The target is a DUF4286 family protein from Sodaliphilus pleomorphus.

Target sequence: MIVFNTTFHVGEAHCQEFLAWLREEYVPRATAHGVLIHPRLHRIMGHRGADADGGVSYALQLEVASLGQLQRWNLAVGKDLMARMASRFGSRVVAFSTMMEKLEL

Starting binder sequence: LYILELYIKFPKSLLEEVNNESIRIFLELVKKPGGAPALTVLIIKDDDGNVIIEVTLIAFSKKAAEEFKERLEKALKELDGVTLKVVSEEEVNN

The two are predicted to dock like this:
């Protein structure tokens, strides 16, 4: 199982609006076809630079069964969602997405 | 908005550097204000065991996307055998 991790850095004054958008639009659309599942959201504490500029970082993790499914999802859904984020928030929100392997404990 | 899709190919002899340098470069580029609000990085392996990094960039303008590509090319210039290919470009009106 692969974890698709997106880290968002959000201007402090925009965190409530961003989290509402994430919960109401991003996550429902990202998970709509059952390809990406099990959304998990965390606020990153102690992020370097966040205290100085007033920004807050969040990590959203989604699970996917294979790299091929993730690549197809990004083409069909993911890049459009990032374009929608950019249109809504401009430079107030920045996102970086990558992948990790889920290991069992 | 401008969507840029890149492939960066690393010879398998450089695989250790892919993990460290590529992540560091992308994190620095995502932090730049006014340039590119979103960056997605997928790491895949080709049939010969080389690593391809698939990069999807959402930039505010074509100029910002071109500047991102130039900064990335400069950072990769010192890695022998690394290539960068533009796979697609799309202007998106909002």

Every structure and effect described here comes from computational prediction of the binding interface, not from measurement.

## Step 1: T56→D and F60→I

Do T56→D and F60→I weaken or strengthen the binder's predicted association with the target? They weaken it sharply. Binder T56 originally hydrogen-bonds to target N74 and rests against K79, while binder F60 covers target G90 and S91. The variant cannot be placed reliably, so neither mutation can be singled out.

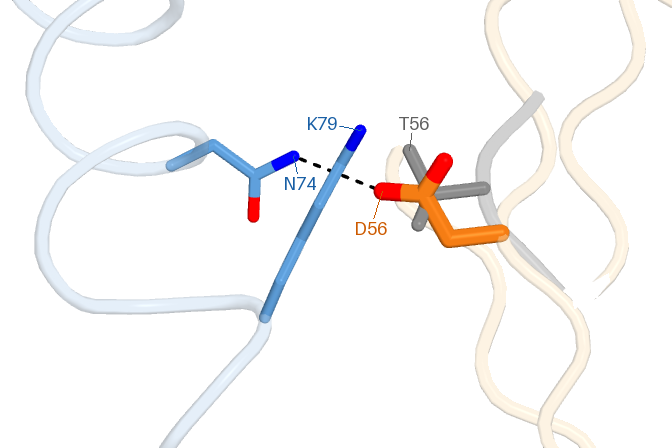
T56→D beside target N74 and K79, with the old side chain gray, the new one orange and target residues blue. In every panel, a dashed line is a polar contact in that particular model; only those that persist from model to model count as bonds in the text.

## Step 2: P37→Y and E54→W

In which direction do P37→Y and E54→W push predicted binding? Steeply downward, leaving no dependable binding mode. Binder P37 sits against target A86 and makes a backbone hydrogen bond with A95; binder E54 only grazes target Q71. The bulky rings may not fit.

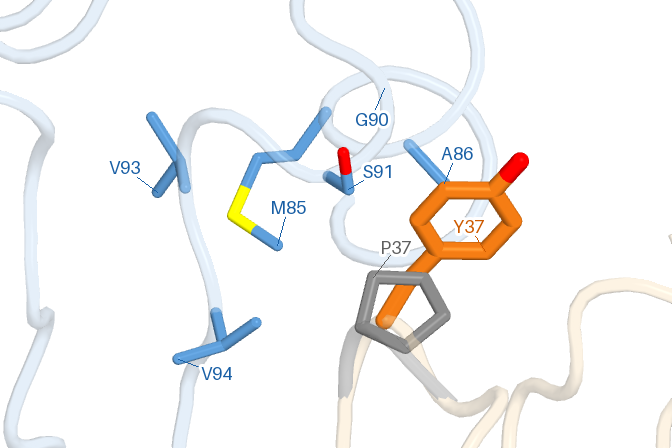
P37→Y near target M85, A86, V93 and V94.

## Step 3: E54→Q and I58→M

Does modelled binding get worse or better with E54→Q and I58→M? Much worse. Binder Q54 gains a hydrogen bond to target Q71, and M58 reaches target A83 as well as M82. But binder L42 loses target Q71, and T56 loses its hydrogen bond to target N74, so the additions may come at their neighbours' expense.

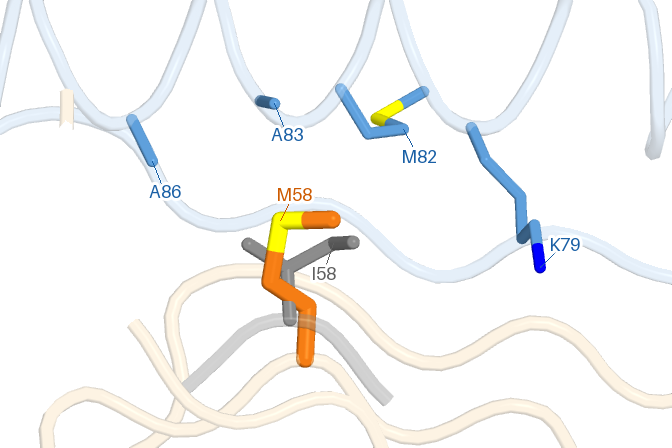
I58→M near target K79, M82, A83 and A86.

## Step 4: A38→S and L39→V

How do A38→S and L39→V look for binding? Promising: predicted binding improves, and this becomes the working design. Binder position 38 still touches target M82, and 39 keeps its backbone hydrogen bonds to target A95 and S97 and its contact with F96. Binder K31 replaces F26 against target F96. Valine's liking for strands may help, but the contacts offer no clear explanation.

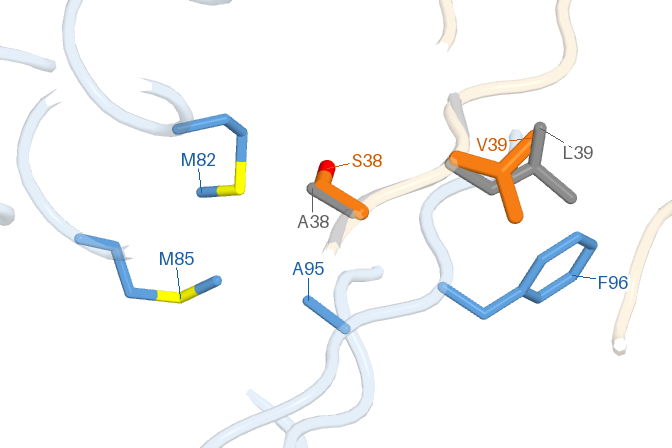
A38→S and L39→V with target M82, M85, A95 and F96.

## Step 5: L42→S and E90→T

Would a variant with L42→S and E90→T be preferred for engaging the target? No, the working design is predicted to bind far better, and the variant finds no convincing placement. Binder L42 nestles against target L70, Q71 and M99, whereas binder E90 merely brushes target K79. Losing leucine's nonpolar surface is the likelier cause.

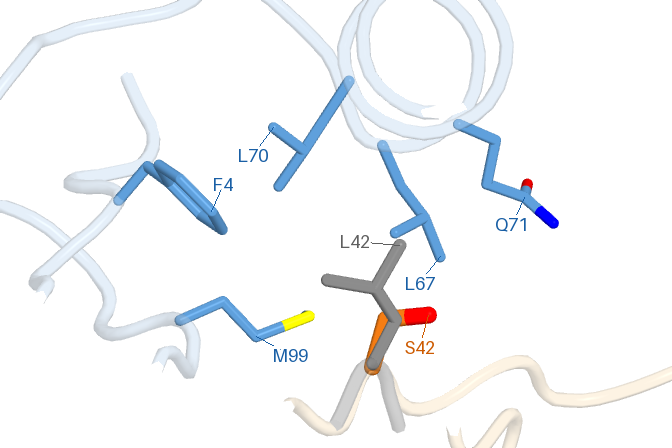
L42→S, overlaid on the earlier pose, near target F4, L70, Q71 and M99.

## Step 6: K31→I and F60→H

In what direction, if any, would K31→I and F60→H move predicted binding? Downward. On the binder's first helix, position 31 lets go of target F96. In the binder's loop, the smaller, more polar H60 keeps target G90 but loses S91. New contacts from binder I58 to target K79 and A83 apparently do not compensate.

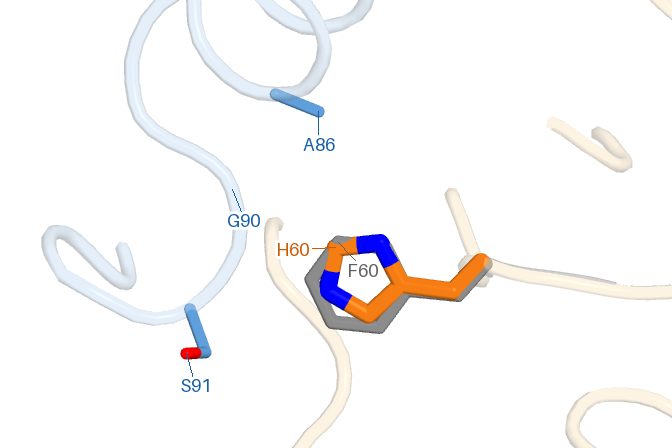
F60→H beside target A86, G90 and S91.

## Step 7: A36→I and F60→S

Do A36→I and F60→S strengthen or weaken the association? They weaken it in the model. Binder position 36 only skims target V94 either way, while S60 gives up phenylalanine's hold on target G90 and S91. Glycine leaves backbone exposed, which a broad ring can probably cover better than serine can.

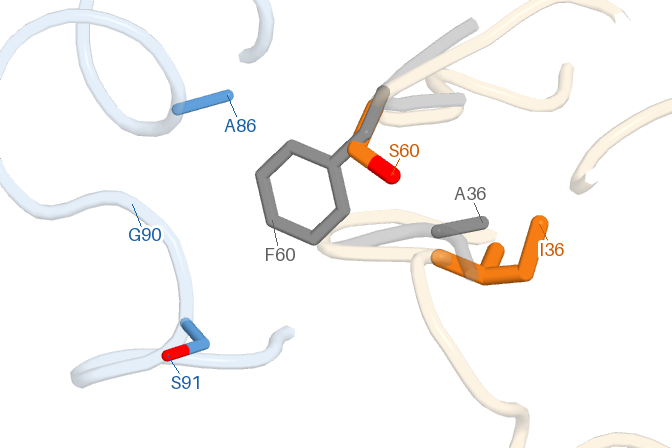
F60→S and A36→I, with target A86, G90 and S91.

## Step 8: P37→E and I58→Q

Which way do P37→E and I58→Q push predicted binding? Far downward, with no trustworthy arrangement of the complex. Binder P37 and I58 lie against target A86 and M82 respectively. These nonpolar partners offer little to repay stripping water from glutamate or glutamine, which may explain the loss.

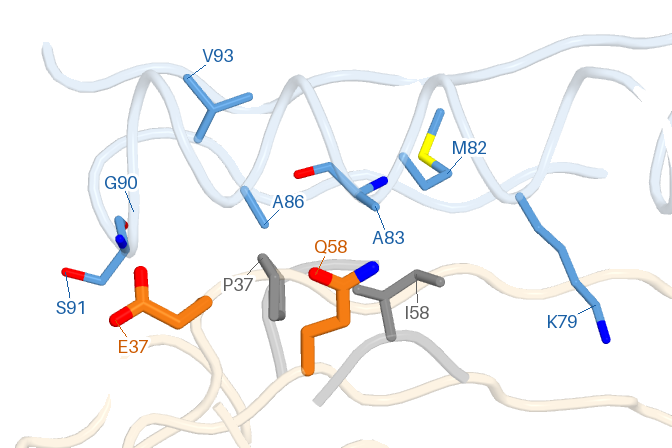
P37→E and I58→Q near target K79, M82, A83 and A86.

## Step 9: V39→I and I58→L

Is binding expected to get worse or better with V39→I and I58→L? Much worse. Binder I39 retains the backbone bonds to target A95 and S97 and the contact with F96, and binder L58 still meets target M82. Binder E54 even gains a hydrogen bond to target Q71. The contacts do not account for the drop.

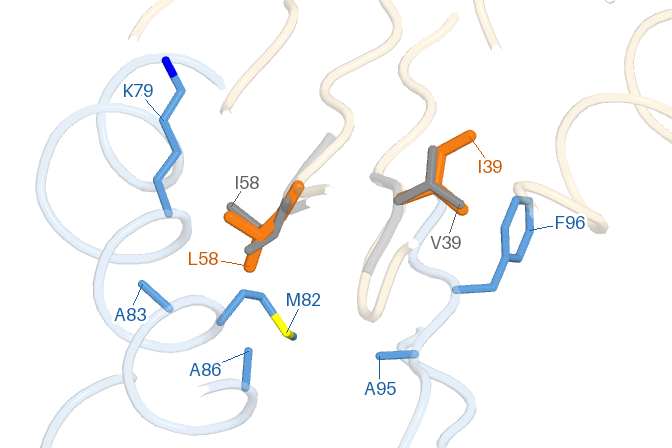
V39→I and I58→L with target M82, A95 and F96.

## Step 10: P37→A and I58→T

How do P37→A and I58→T look? Unremarkable: predicted binding is about the same, and the working design stays. Binder A37 preserves proline's contacts with target A86 and A95, T58 still touches target M82, and S38 picks up target A95. Threonine, like isoleucine, branches at the beta carbon, a strand-friendly shape that methionine, glutamine and leucine lack.

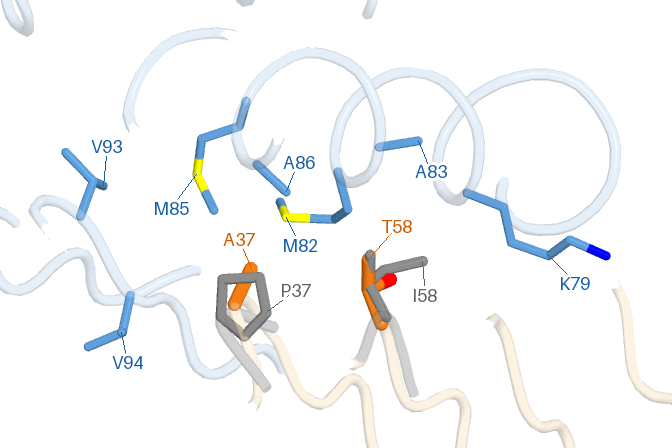
P37→A and I58→T near target M82, M85, A86 and V94.

## Step 11: S38→D and E54→S

Would S38→D with E54→S be preferred over the working design? No, its predicted binding is far poorer, and its position on the target is uncertain. Binder S38 lies against target M82, probably an awkward place for a negative charge. Binder E54 hardly reaches target Q71, though every variant altering it has fared badly, so it may contribute too.

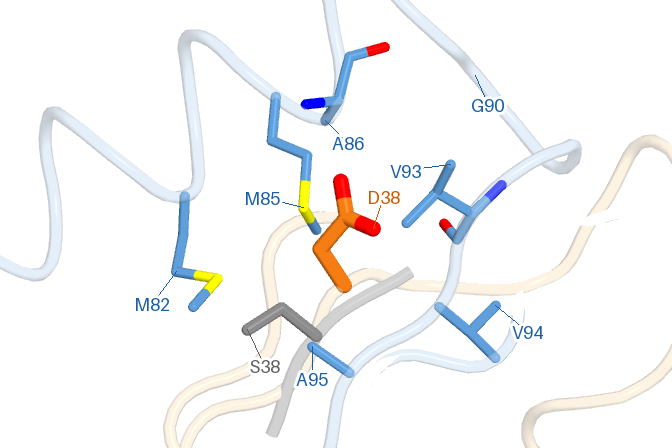
S38→D near target M82, M85, V93 and A95.

## Step 12: S38→F and N94→T

Where, if anywhere, would S38→F and N94→T move modelled binding? Downward. Binder F38 adds target A95 and F96 to its M82 contact, and binder T94 turns a faint touch on target S87 into a hydrogen bond. Despite further gains elsewhere, binder K31 and V41 both lose target F96, and V41 loses its backbone bond to target T98. The ring may be prying the paired strands apart.

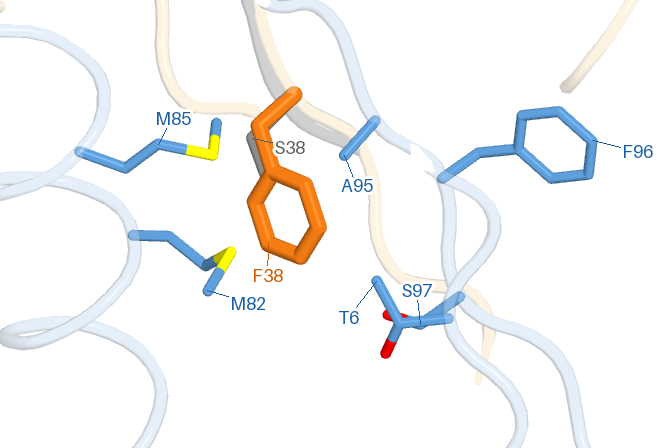
S38→F among target M82, M85, A95, F96 and S97.

## Step 13: Y7→F and L42→K

Do Y7→F and L42→K weaken or strengthen the predicted association? They weaken it greatly, leaving no credible docked structure. Binder Y7 has only marginal contact with target Q71, but K42 brings a charge to leucine's site beside target L70 and M99. As with serine, this suggests that the site wants a nonpolar side chain.

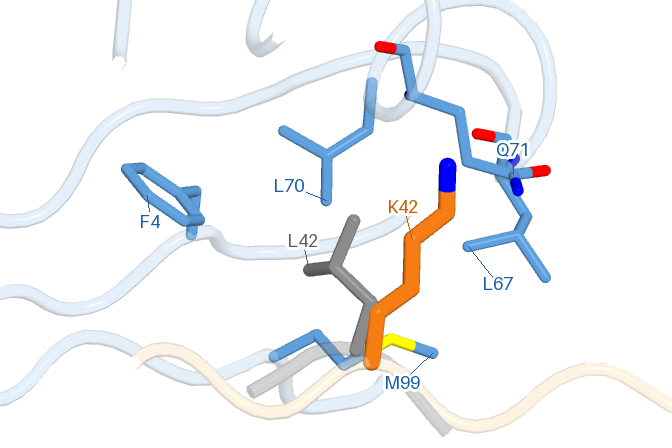
L42→K, overlaid on the earlier pose, near target F4, L70, Q71 and M99.

## Step 14: L1→G and T40→S

In which direction do L1→G and T40→S push predicted binding? Sharply downward, and the binder no longer settles reliably. Binder L1 leans on target A83 and A86, and binder T40 on target F4 and S97. Both mutations remove nonpolar surface, and either could be responsible.

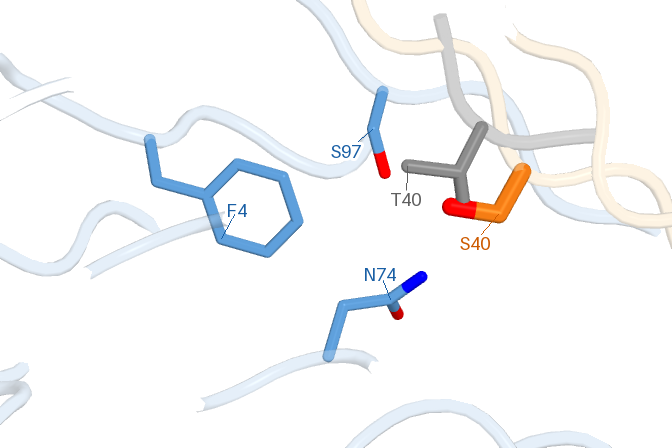
T40→S beside target F4, N74 and S97.

## Step 15: V41→P and I58→V

Does binding get worse or better with V41→P and I58→V? Better, the model predicts, making this the working design. Binder P41, with no backbone NH, touches target S97 but gives up valine's backbone bonds to S97 and T98 and its contact with F96. Binder V58, still beta-branched, only grazes target M82 and its neighbours.

Elsewhere, binder F26 gains target A95 and F96, and L42 gains target F4, while binder K31, L42 and I44 lose target F96, Q71 and L67 respectively. The benefit may come from this broader resettling.

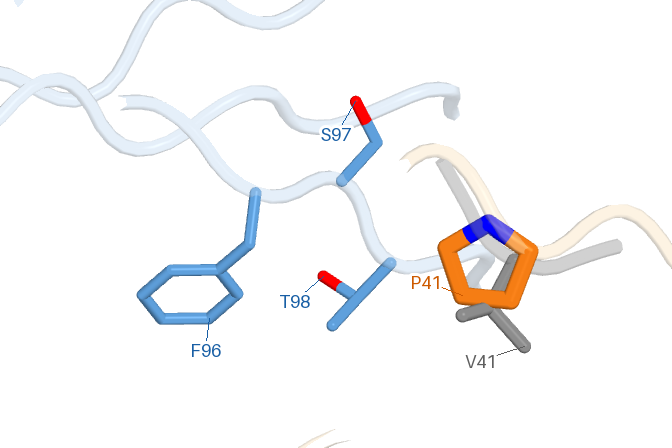
V41→P beside target F96, S97 and T98.

## Step 16: L1→G and I3→A

How do L1→G and I3→A look for binding? Very poor: predicted binding deteriorates, with no well-defined complex. Binder L1 again loses the side chain that meets target A83 and A86, and I3, lightly touching target K79 and A83, is trimmed. Both variants containing L1→G drop steeply, which implicates that leucine without isolating it.

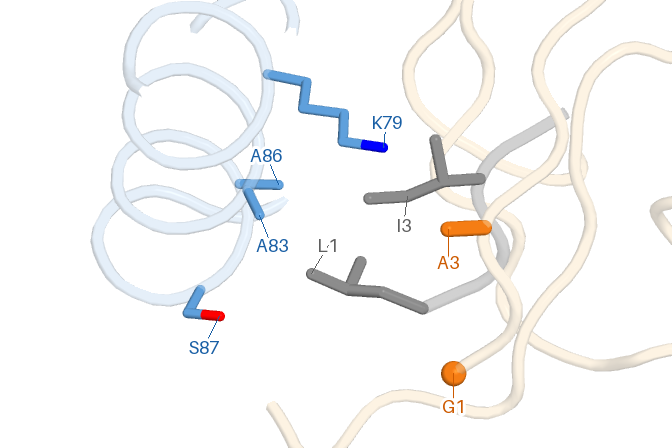
L1→G and I3→A, overlaid on the earlier pose, near target K79, A83, A86 and S87.

## Step 17: G49→D and F60→Y

Would G49→D with F60→Y be preferred over the working design? Yes, it is predicted to bind better, and it is kept. Binder loop position 49 makes no lasting target contact either way, while Y60 covers target G90 and S91 as phenylalanine does. Keeping the large ring probably suits this spot, but unchanged contacts cannot say which mutation helps.

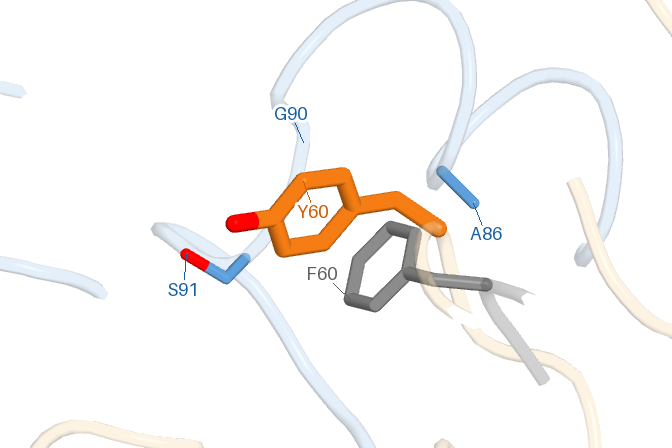
F60→Y beside target A86, G90 and S91.

## What this target wants

The best design carries A38→S, L39→V, V41→P, G49→D, I58→V and F60→Y, and is predicted to bind far better than the start, with a confidently modelled interface.

Final binder sequence: LYILELYIKFPKSLLEEVNNESIRIFLELVKKPGGAPSVTPLIIKDDDDNVIIEVTLVAYSKKAAEEFKERLEKALKELDGVTLKVVSEEEVNN

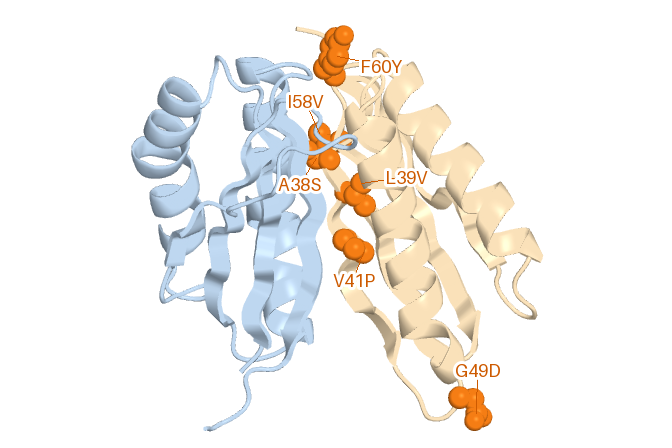
The final complex, with the target pale blue, the binder pale orange and changed side chains as orange spheres.

The predictions favor a binder strand paired with the target's, held by backbone hydrogen bonds from binder V39 to target A95 and S97. Beside it, binder S38 hydrogen-bonds to target A95's backbone, and P41 lies against target F96 and S97. Binder S22, I23 and F26 also gather around target F96, and binder E5 forms a salt bridge with target K79.

Since mutations come in pairs, side-chain preferences are inferences. The predictions favor leucine at binder 42 against target L70 and M99, leucine at 1 against target A83 and A86, and threonine at 40 against target F4. They also favor small, uncharged residues at 37 and 38, a beta-branched one at 58 against target M82, and phenylalanine or tyrosine at 60 over target G90 and S91.

They disfavor charge or bulk at binder 37 and 38, polar replacements at 42, methionine, glutamine or leucine at 58, and smaller side chains at 1 and 60. Extra contacts alone are no sign of better predicted binding, since several variants gain them and still fall behind.